Q: The target is an acyltransferase family protein from Pseudomonadota, with this sequence: MSRTVFENRWLRPPLVALSRVVLRLTGWRVEGVLSPEARRCVVIAAPHTSNWDFPYTVMGALVLGMHIRWLGKASLFRFPFGGTMRWLGGLAVQRDRGNRLVASSVAALQAAPGPLQLVIAPEGTRSRATQWKAGFHHIARGAGLPIQLSYLDWGQRRIGLGPLLMPGDDVEADIARIRAFYQPFQGRHAGQFDAGA

The binder is a nanobody, numbered sequentially along its chain, and it starts as: QVQLVESGGGLVQAGGSLRLSCAASGSISSFGFIGWYRQAPGKQRELVAAILVRDRKTYADSVKGRFTLSRDNAKNTVYLQMNSLKPEDTAVYYCNVLDLHDYWGQGTQVTVSS

Structure prediction before any mutation:
Amino acid sequence: MSRTVFENRWLRPPLVALSRVVLRLTGWRVEGVLSPEARRCVVIAAPHTSNWDFPYTVMGALVLGMHIRWLGKASLFRFPFGGTMRWLGGLAVQRDRGNRLVASSVAALQAAPGPLQLVIAPEGTRSRATQWKAGFHHIARGAGLPIQLSYLDWGQRRIGLGPLLMPGDDVEADIARIRAFYQPFQGRHAGQFDAGA
Amino acid sequence: QVQLVESGGGLVQAGGSLRLSCAASGSISSFGFIGWYRQAPGKQRELVAAILVRDRKTYADSVKGRFTLSRDNAKNTVYLQMNSLKPEDTAVYYCNVLDLHDYWGQGTQVTVSS
């Protein structure tokens, strides 16, 4: 049984209060309400490559009442920070590719004794086609759980929850819907940089 | 359960305008994805425009600059103003809400004559 900050009844309330103070002082607001249907789900986090996305994701999850887990490179879990990363919800992932990650993620979601939101960043910007990877969809579909859209908007300093979606049989249709949701948020970086350069 | 009722479809000549309405049974401000899809005969249903969280809007490339999406939260109604209509805009237009599952209206026919 892996205990995280999100399940600690003694530490969570003061950390939520601290998170609210830090968010307010940095001009950030948390938006949305975690519905009962998202008790167990796959959460999509908007793709940012900034290391600063991580602390704001943790603070947003605390304020929203979420119990998140996230997949990280095995190197993040080495001494001396490995215990801290696991305490913050981190799950170490080997460099293995393919179905083992999907299958283990499905099993973890199905076996969870309580609330669990598995946070996944759909990394598609490194492919030559700007195509989102479908791993999050396969995980949610295999587990029979919804996908919670979430956003971290640096331009307006908002962390929030979008709609829930039950994944269907047509992976491409679902990914197209999800990309449409993120279009106003993602275009800010690419469009403004290109227009300004 | 969310009920959606579309209206405002019809026949119009190319270059003309129509305004579609979608009345919802619940508060539309609580939905994170509400908007319009269309389906032409023999084609797959495609997204036209949607209102997202924080009143952000997204439009299909084929309709940008011609279609305008708006809402009236007091009437729980979403409007699609369609200007500069082309024959290729001919389709059945469906109102859609995503709230865990998709909810669809019955559809309204839009026909643009050449």

Where does it sit?

A: On a patch of strands, helix and loops. Its CDR1 touches target P163, CDR2 reaches Y151, D153, Q156 and F181, and CDR3 runs along P163 to M166 and meets R177. Every structure and outcome here reflects a computer model's prediction rather than a laboratory measurement.

Q: Take the nanobody mutations G to D at position 32 and L to D at 98. G32 grazes target P163, while L98 rests against P163, L165 and R177. Is this mutant predicted to bind more strongly?

A: No, much more weakly, with no reliable placement on the target. Putting charges against a largely nonpolar patch is probably costly.

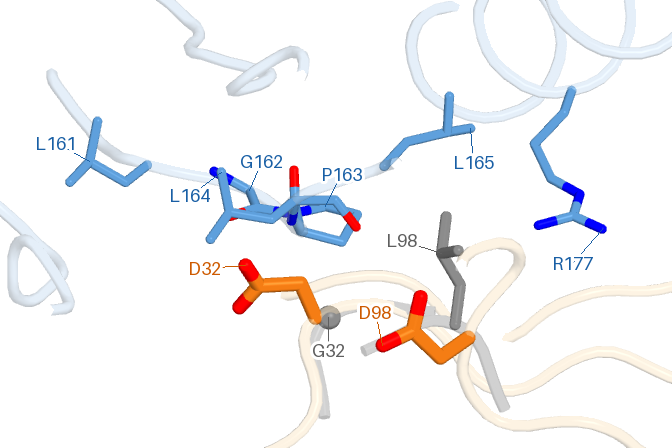
Mutations to D at 32 and 98 near target P163, L165 and R177, with old side chains gray, new ones orange and target residues blue. Here and below, any dashes link polar atoms that lie close in one sampled model; the text goes by what most predictions agree on, which may be fewer bonds.

Q: True or false: G to L at 32 with F to L at 33, both beside target P163, would outperform the starting design.

A: False, it is predicted to fall far short and has no dependable pose. Leucine may crowd position 32, or the aromatic ring may be missed.

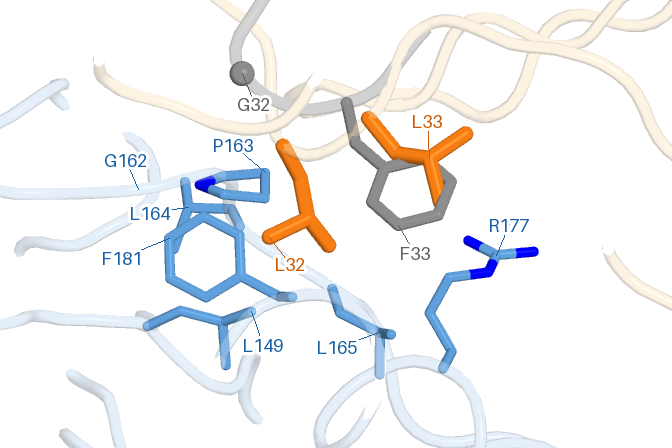
Leucines at 32 and 33, near target P163 and F181.

Q: Try F to L at 33, R to K at 54, R to M at 56 and D to M at 102. F33 touches target P163, R54 has no steady partner, R56 bonds with D153 and Q156, and D102 pairs with R177. Does predicted binding improve?

A: No, it drops sharply, leaving the placement uncertain. Removing two salt bridges is a plausible cause.

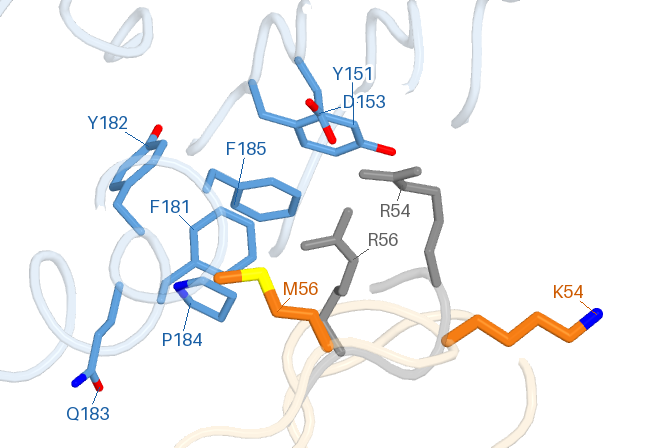
R to M at 56 and R to K at 54, near target Y151 and D153.

Q: Is V to A at 53, where valine lies against target Y151, expected to make a stronger binder?

A: Yes, stronger in the prediction, and it becomes the current lead. A53 touches target E31, and the nanobody's R56 gains a salt bridge to that glutamate. The smaller side chain may let CDR2 settle closer to it.

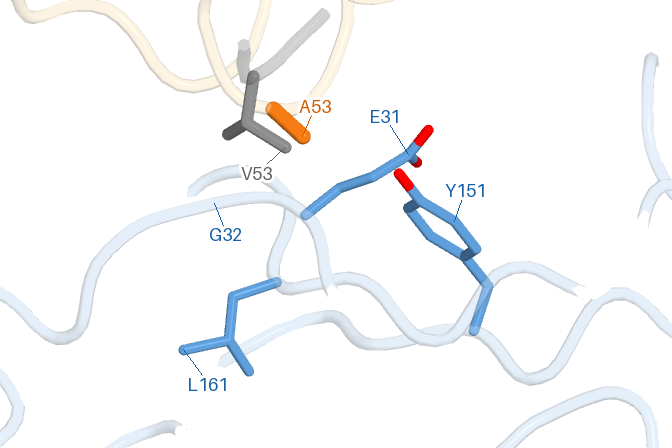
V to A at 53, near target E31 and Y151.

Q: Next come F to Q at 33 and R to P at 56. F33 contacts target P163 and F181; R56 forms salt bridges with E31 and D153 and a hydrogen bond with Q156. True or false: this would beat the current lead.

A: False, it is modelled as far weaker, without a trustworthy pose. Proline cannot replace those bonds, and losing the phenyl ring may add to the cost.

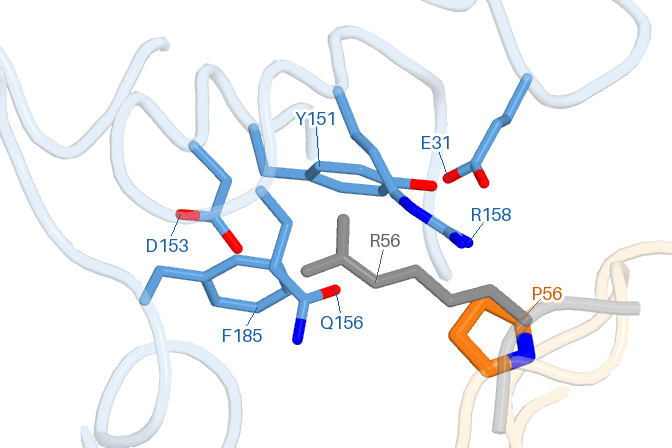
R to P at 56, near target E31, D153 and Q156.

Q: Does G to N at 32 alone help predicted binding? The glycine only brushes target G162 and P163.

A: No, predicted binding worsens. N32 touches target G162 and hydrogen-bonds to the V33 backbone, but the nanobody's R56 ends up near target R158. Repulsion between those positive charges may outweigh the new bond.

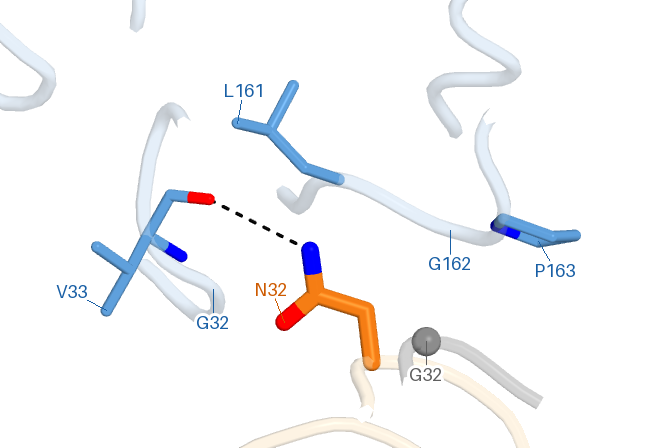
G to N at 32, near target V33 and G162.

Q: Is the mutant with R to N at 56, replacing the partner of target E31, D153 and Q156, computed to be stronger?

A: No, weaker. N56 lies against target R158, and the nanobody's T58 gains contact with P184, which apparently does not repay the lost salt bridges.

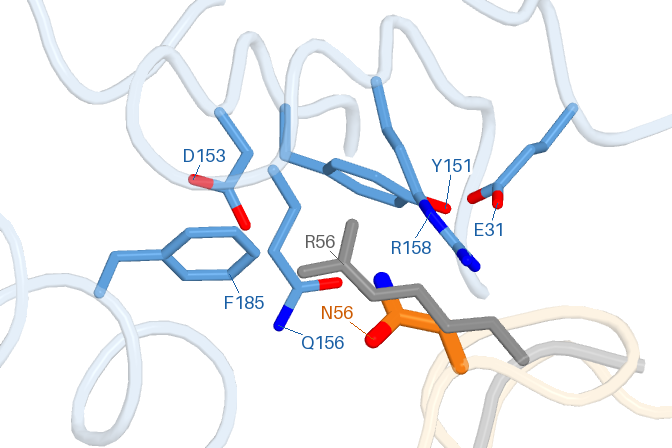
R to N at 56, near target E31, D153 and R158.

Q: True or false: that same mutation plus D to G at 102, whose aspartate pairs with target R177, would outperform the current lead.

A: False, it is predicted to do far worse, with no clear binding position. Since the mutation at 56 costs less alone, D102 probably helps anchor CDR3.

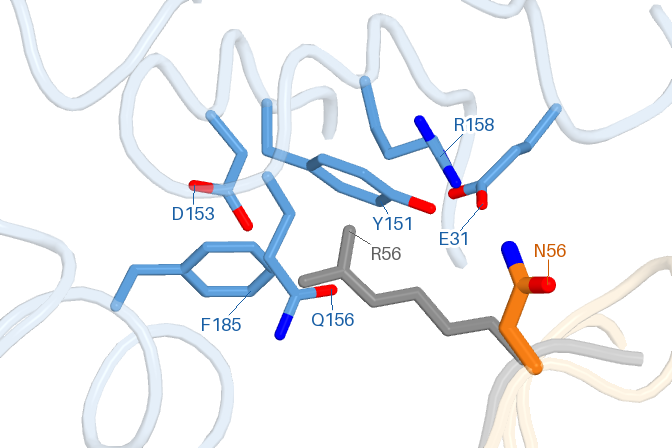
R to N at 56 in the double mutant, near target D153 and Q156.

Q: Consider A to N at 53, T to S at 58, L to Y at 98 and D to L at 99. A53 meets target E31, T58 skims P184, L98 contacts P163, L165 and R177, and D99 grazes L164. Does modelled binding rise?

A: No, it falls steeply, and the pose is unresolved. Tyrosine may be too bulky at 98, though four simultaneous mutations obscure the cause.

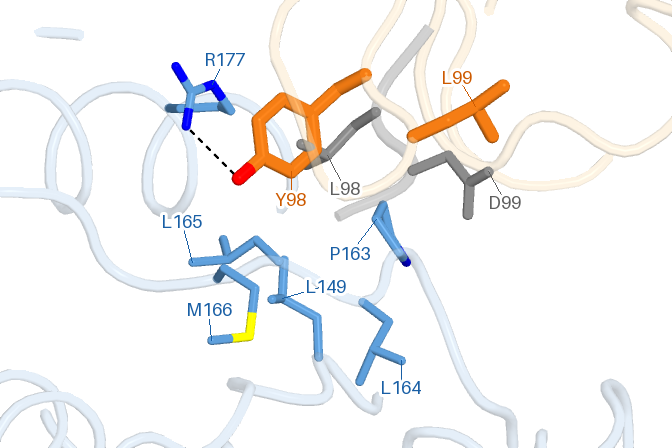
L to Y at 98 and D to L at 99, near target P163, L164 and L165.

Q: What about G to L at 32, beside target G162 and P163, with R to V at 56, the partner of E31, D153 and Q156? Is that predicted to be stronger?

A: No, much weaker, and it cannot be placed reliably. Valine gives up the salt bridges, while leucine may fit poorly beside the strand.

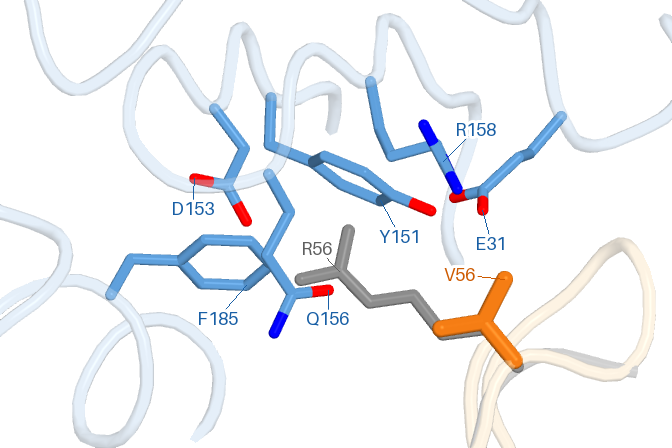
R to V at 56, near target E31 and D153.

Q: Now L to M at 98, D to R at 99, L to K at 100 and D to H at 102. The first three line target P163 to M166, with L100 making backbone hydrogen bonds, and D102 pairs with R177. True or false: this would beat the current lead.

A: False, it is expected to bind far worse, and no convincing pose emerges. A more positive CDR3 probably suits target R177 badly.

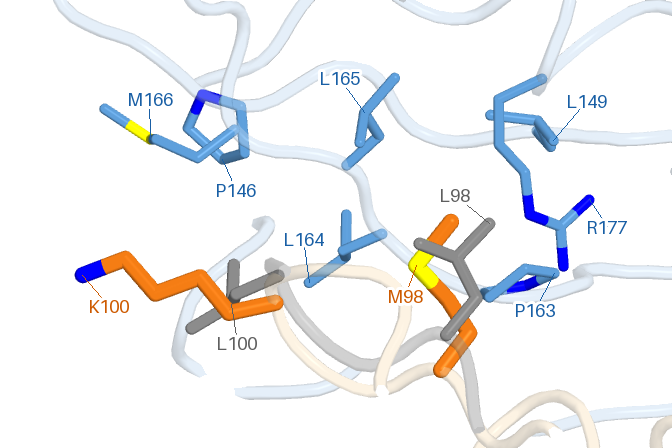
L to M at 98 and L to K at 100, near target L164, M166 and R177.

Q: Does R to G at 54 with L to Y at 100 improve predicted binding? R54 skims target V33; L100 rests on L164 and bonds to the backbones of L164 and M166.

A: No, it declines. Y100 keeps those bonds and adds packing against target E37, P146 and M166, but G54 has no steady partner and the nanobody's A53 leaves E31. A looser CDR2 might outweigh the added contacts.

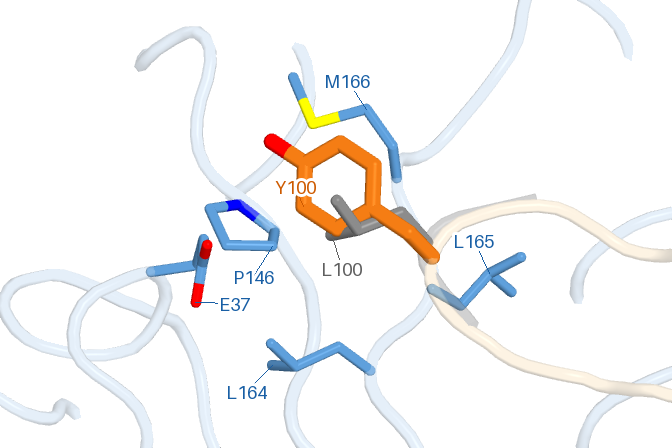
L to Y at 100, near target E37, P146 and M166.

Q: Combine G to N at 32, L to F at 52, A to L at 53 and L to Y at 100. G32 brushes target G162 and P163, L52 touches F181 and F185, A53 meets E31, and L100 holds L164 and M166. Is this computed to be stronger?

A: No, far weaker. N32 has no steady contact, F52 meets target A180 and F181, and L53 meets Y151 and F181. Y100 packs more widely but loses the backbone bond to M166. The bulkier CDR2 may displace its neighbours, as the nanobody's L47 and R56 lose their packing against P184 and E31.

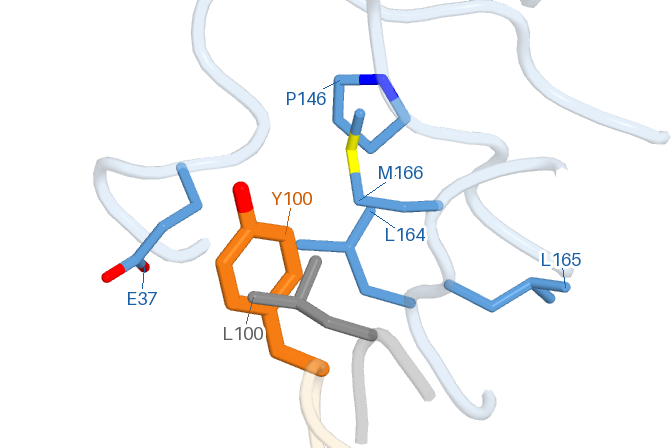
L to Y at 100, near target E37, L164 and M166.

Q: True or false: L to V at 52 with R to L at 56 would outperform the current lead. L52 touches target F181 and F185, and R56 bonds with E31, D153 and Q156.

A: True, it is predicted to bind better and becomes the current lead. The pose shifts, putting V52 against target F181, P184 and F185, and L56 against P184 and F185. The nanobody's F31 reaches target E31 and G32, its F33 trades P163 for A180, and its A53 leaves E31. Nonpolar packing seems to more than replace the salt bridges, though neither mutation can be credited alone.

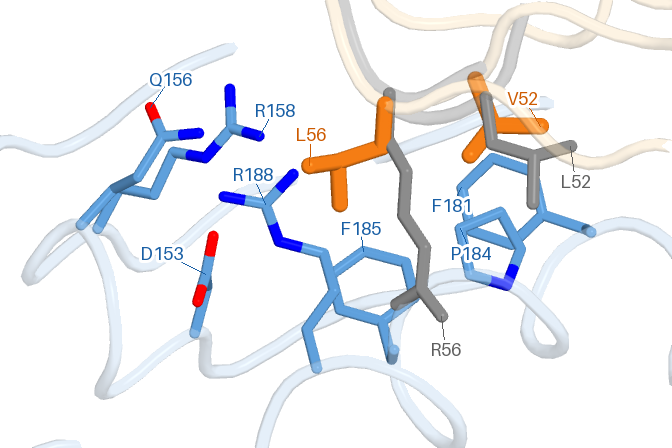
L to V at 52 and R to L at 56, near target F181, P184 and F185.

Q: Take G to P at 32, Y to G at 59, L to I at 98 and L to V at 100. G32 grazes target P163 and F181, Y59 has no steady partner, L98 touches P163 and L165, and L100 touches S35 and L164. Does predicted binding improve?

A: Yes, it goes up, making this the current lead. P32 rests against target G162 and P163, G59 skims Q183, and I98 and V100 keep their predecessors' partners. The nanobody's F31 and F33 lose their recently gained contacts. Proline and the beta-branched residues may stiffen the loops in a suitable shape, but their separate effects are unknown.

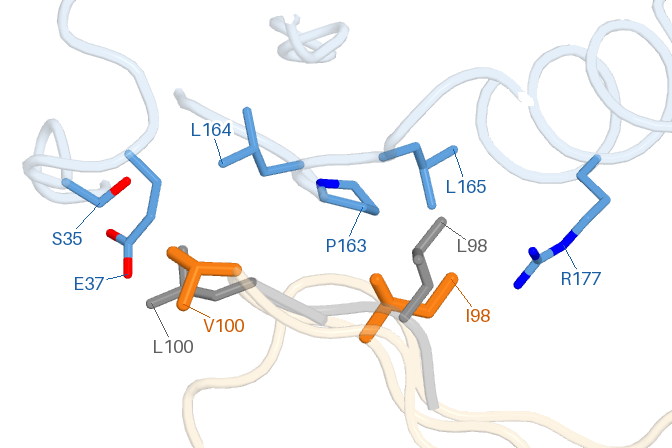
L to I at 98 and L to V at 100, near target S35, P163, L164 and L165.

Q: Try V to I at 52, D to N at 55, D to S at 99 and V to S at 100. V52 touches target F181 and P184, D55 bonds with Q156 and R158, D99 pairs backbones with L164, and V100 meets S35 and L164. Is it modelled as stronger?

A: No, much weaker, with no credible pose. Losing the salt bridge to target R158 and the nonpolar contact at 100 could both contribute.

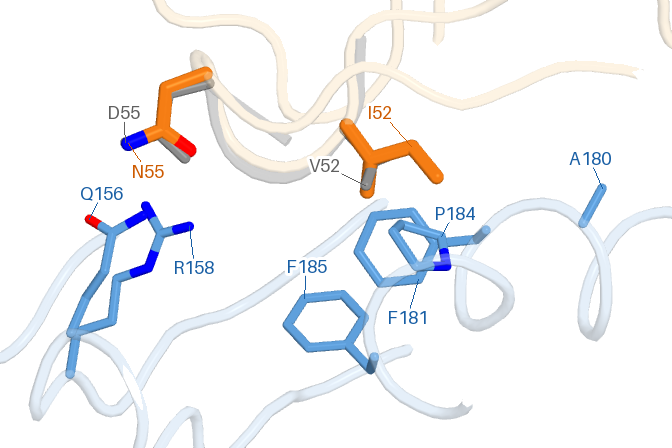
V to I at 52 and D to N at 55, near target R158, F181 and P184.

Q: True or false: P to D at 32 with L to R at 56 would beat the current lead. P32 sits on target G162 and P163, and L56 on P184 and F185.

A: False, predicted binding is far poorer. Both positions keep those partners, and R56 regains target D153 and Q156, but lies near positive R158. The nanobody's A53 and D55 lose hydrogen bonds to R158 and Q156. Arginine may disrupt this CDR2 arrangement, and aspartate may suit position 32 poorly.

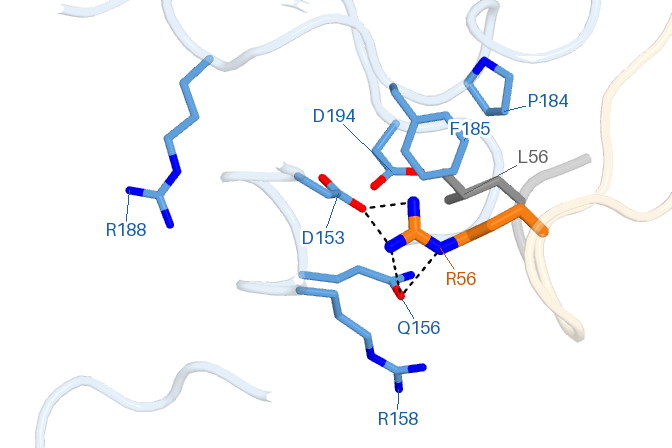
L to R at 56, near target D153, Q156 and R158.

Q: Does P to H at 32 with D to Y at 55 raise predicted binding? P32 contacts target G162 and P163, while D55 bonds with Q156 and R158.

A: No, it lowers it greatly. H32 adds a hydrogen bond to the target's L161 backbone, and Y55 bonds to D153 while touching Y151, Q156 and R158. Yet target R158 loses its salt bridge and its bond to the nanobody's A53, which may matter more.

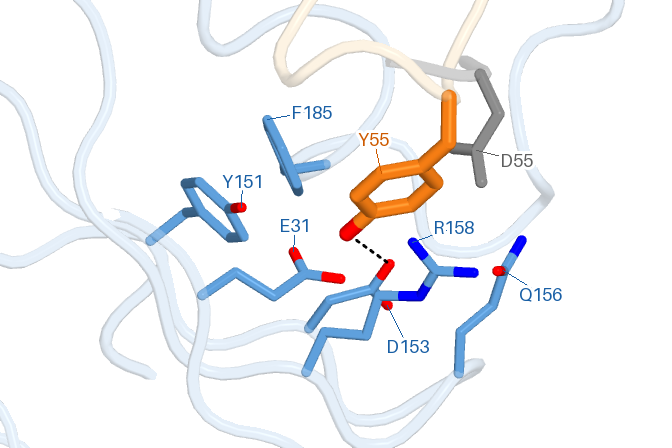
D to Y at 55, near target Y151, D153 and R158.

Q: Which design comes out best overall?

A: The one carrying P32, V52, A53, L56, G59, I98 and V100. It has a confidently modelled interface and is predicted to bind far better than the start. Its sequence is: QVQLVESGGGLVQAGGSLRLSCAASGSISSFPFIGWYRQAPGKQRELVAAIVARDLKTGADSVKGRFTLSRDNAKNTVYLQMNSLKPEDTAVYYCNVIDVHDYWGQGTQVTVSS

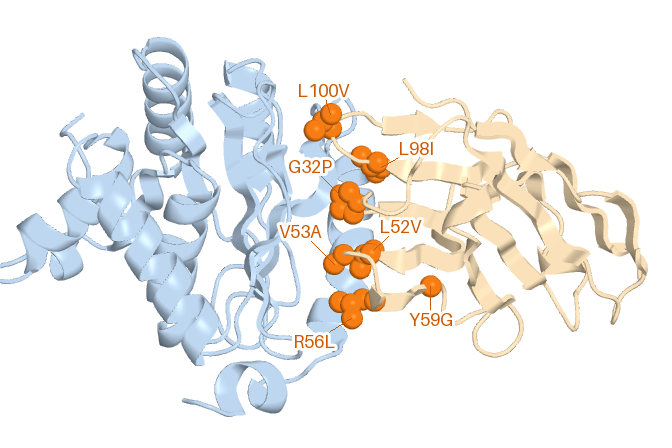
The final complex, with the target pale blue, the nanobody pale orange and side chains that differ from the start as orange spheres.

Q: What does this target want from a binder?

A: The predictions favor modestly sized nonpolar side chains on two patches. Nanobody P32, I98 and V100 cover the target strand from G162 to L165, where D99 adds backbone pairing, while V52 and L56 cover target F181, P184 and F185. A small residue suits 53, beside target Y151; alanine there is the only gain traced to a single mutation.

Around these, the predictions favor acidic residues at 55 and 102, facing target R158 and R177, with nanobody T58 and N96 hydrogen-bonding to Q183 and R177. They disfavor mutants that remove those acids, put polar residues or leucine at 32, enlarge 52 and 53, or make CDR3 more positive, although most of that evidence comes from combined mutations. Extra contacts tend not to pay when they disturb the ones that hold the loops in place.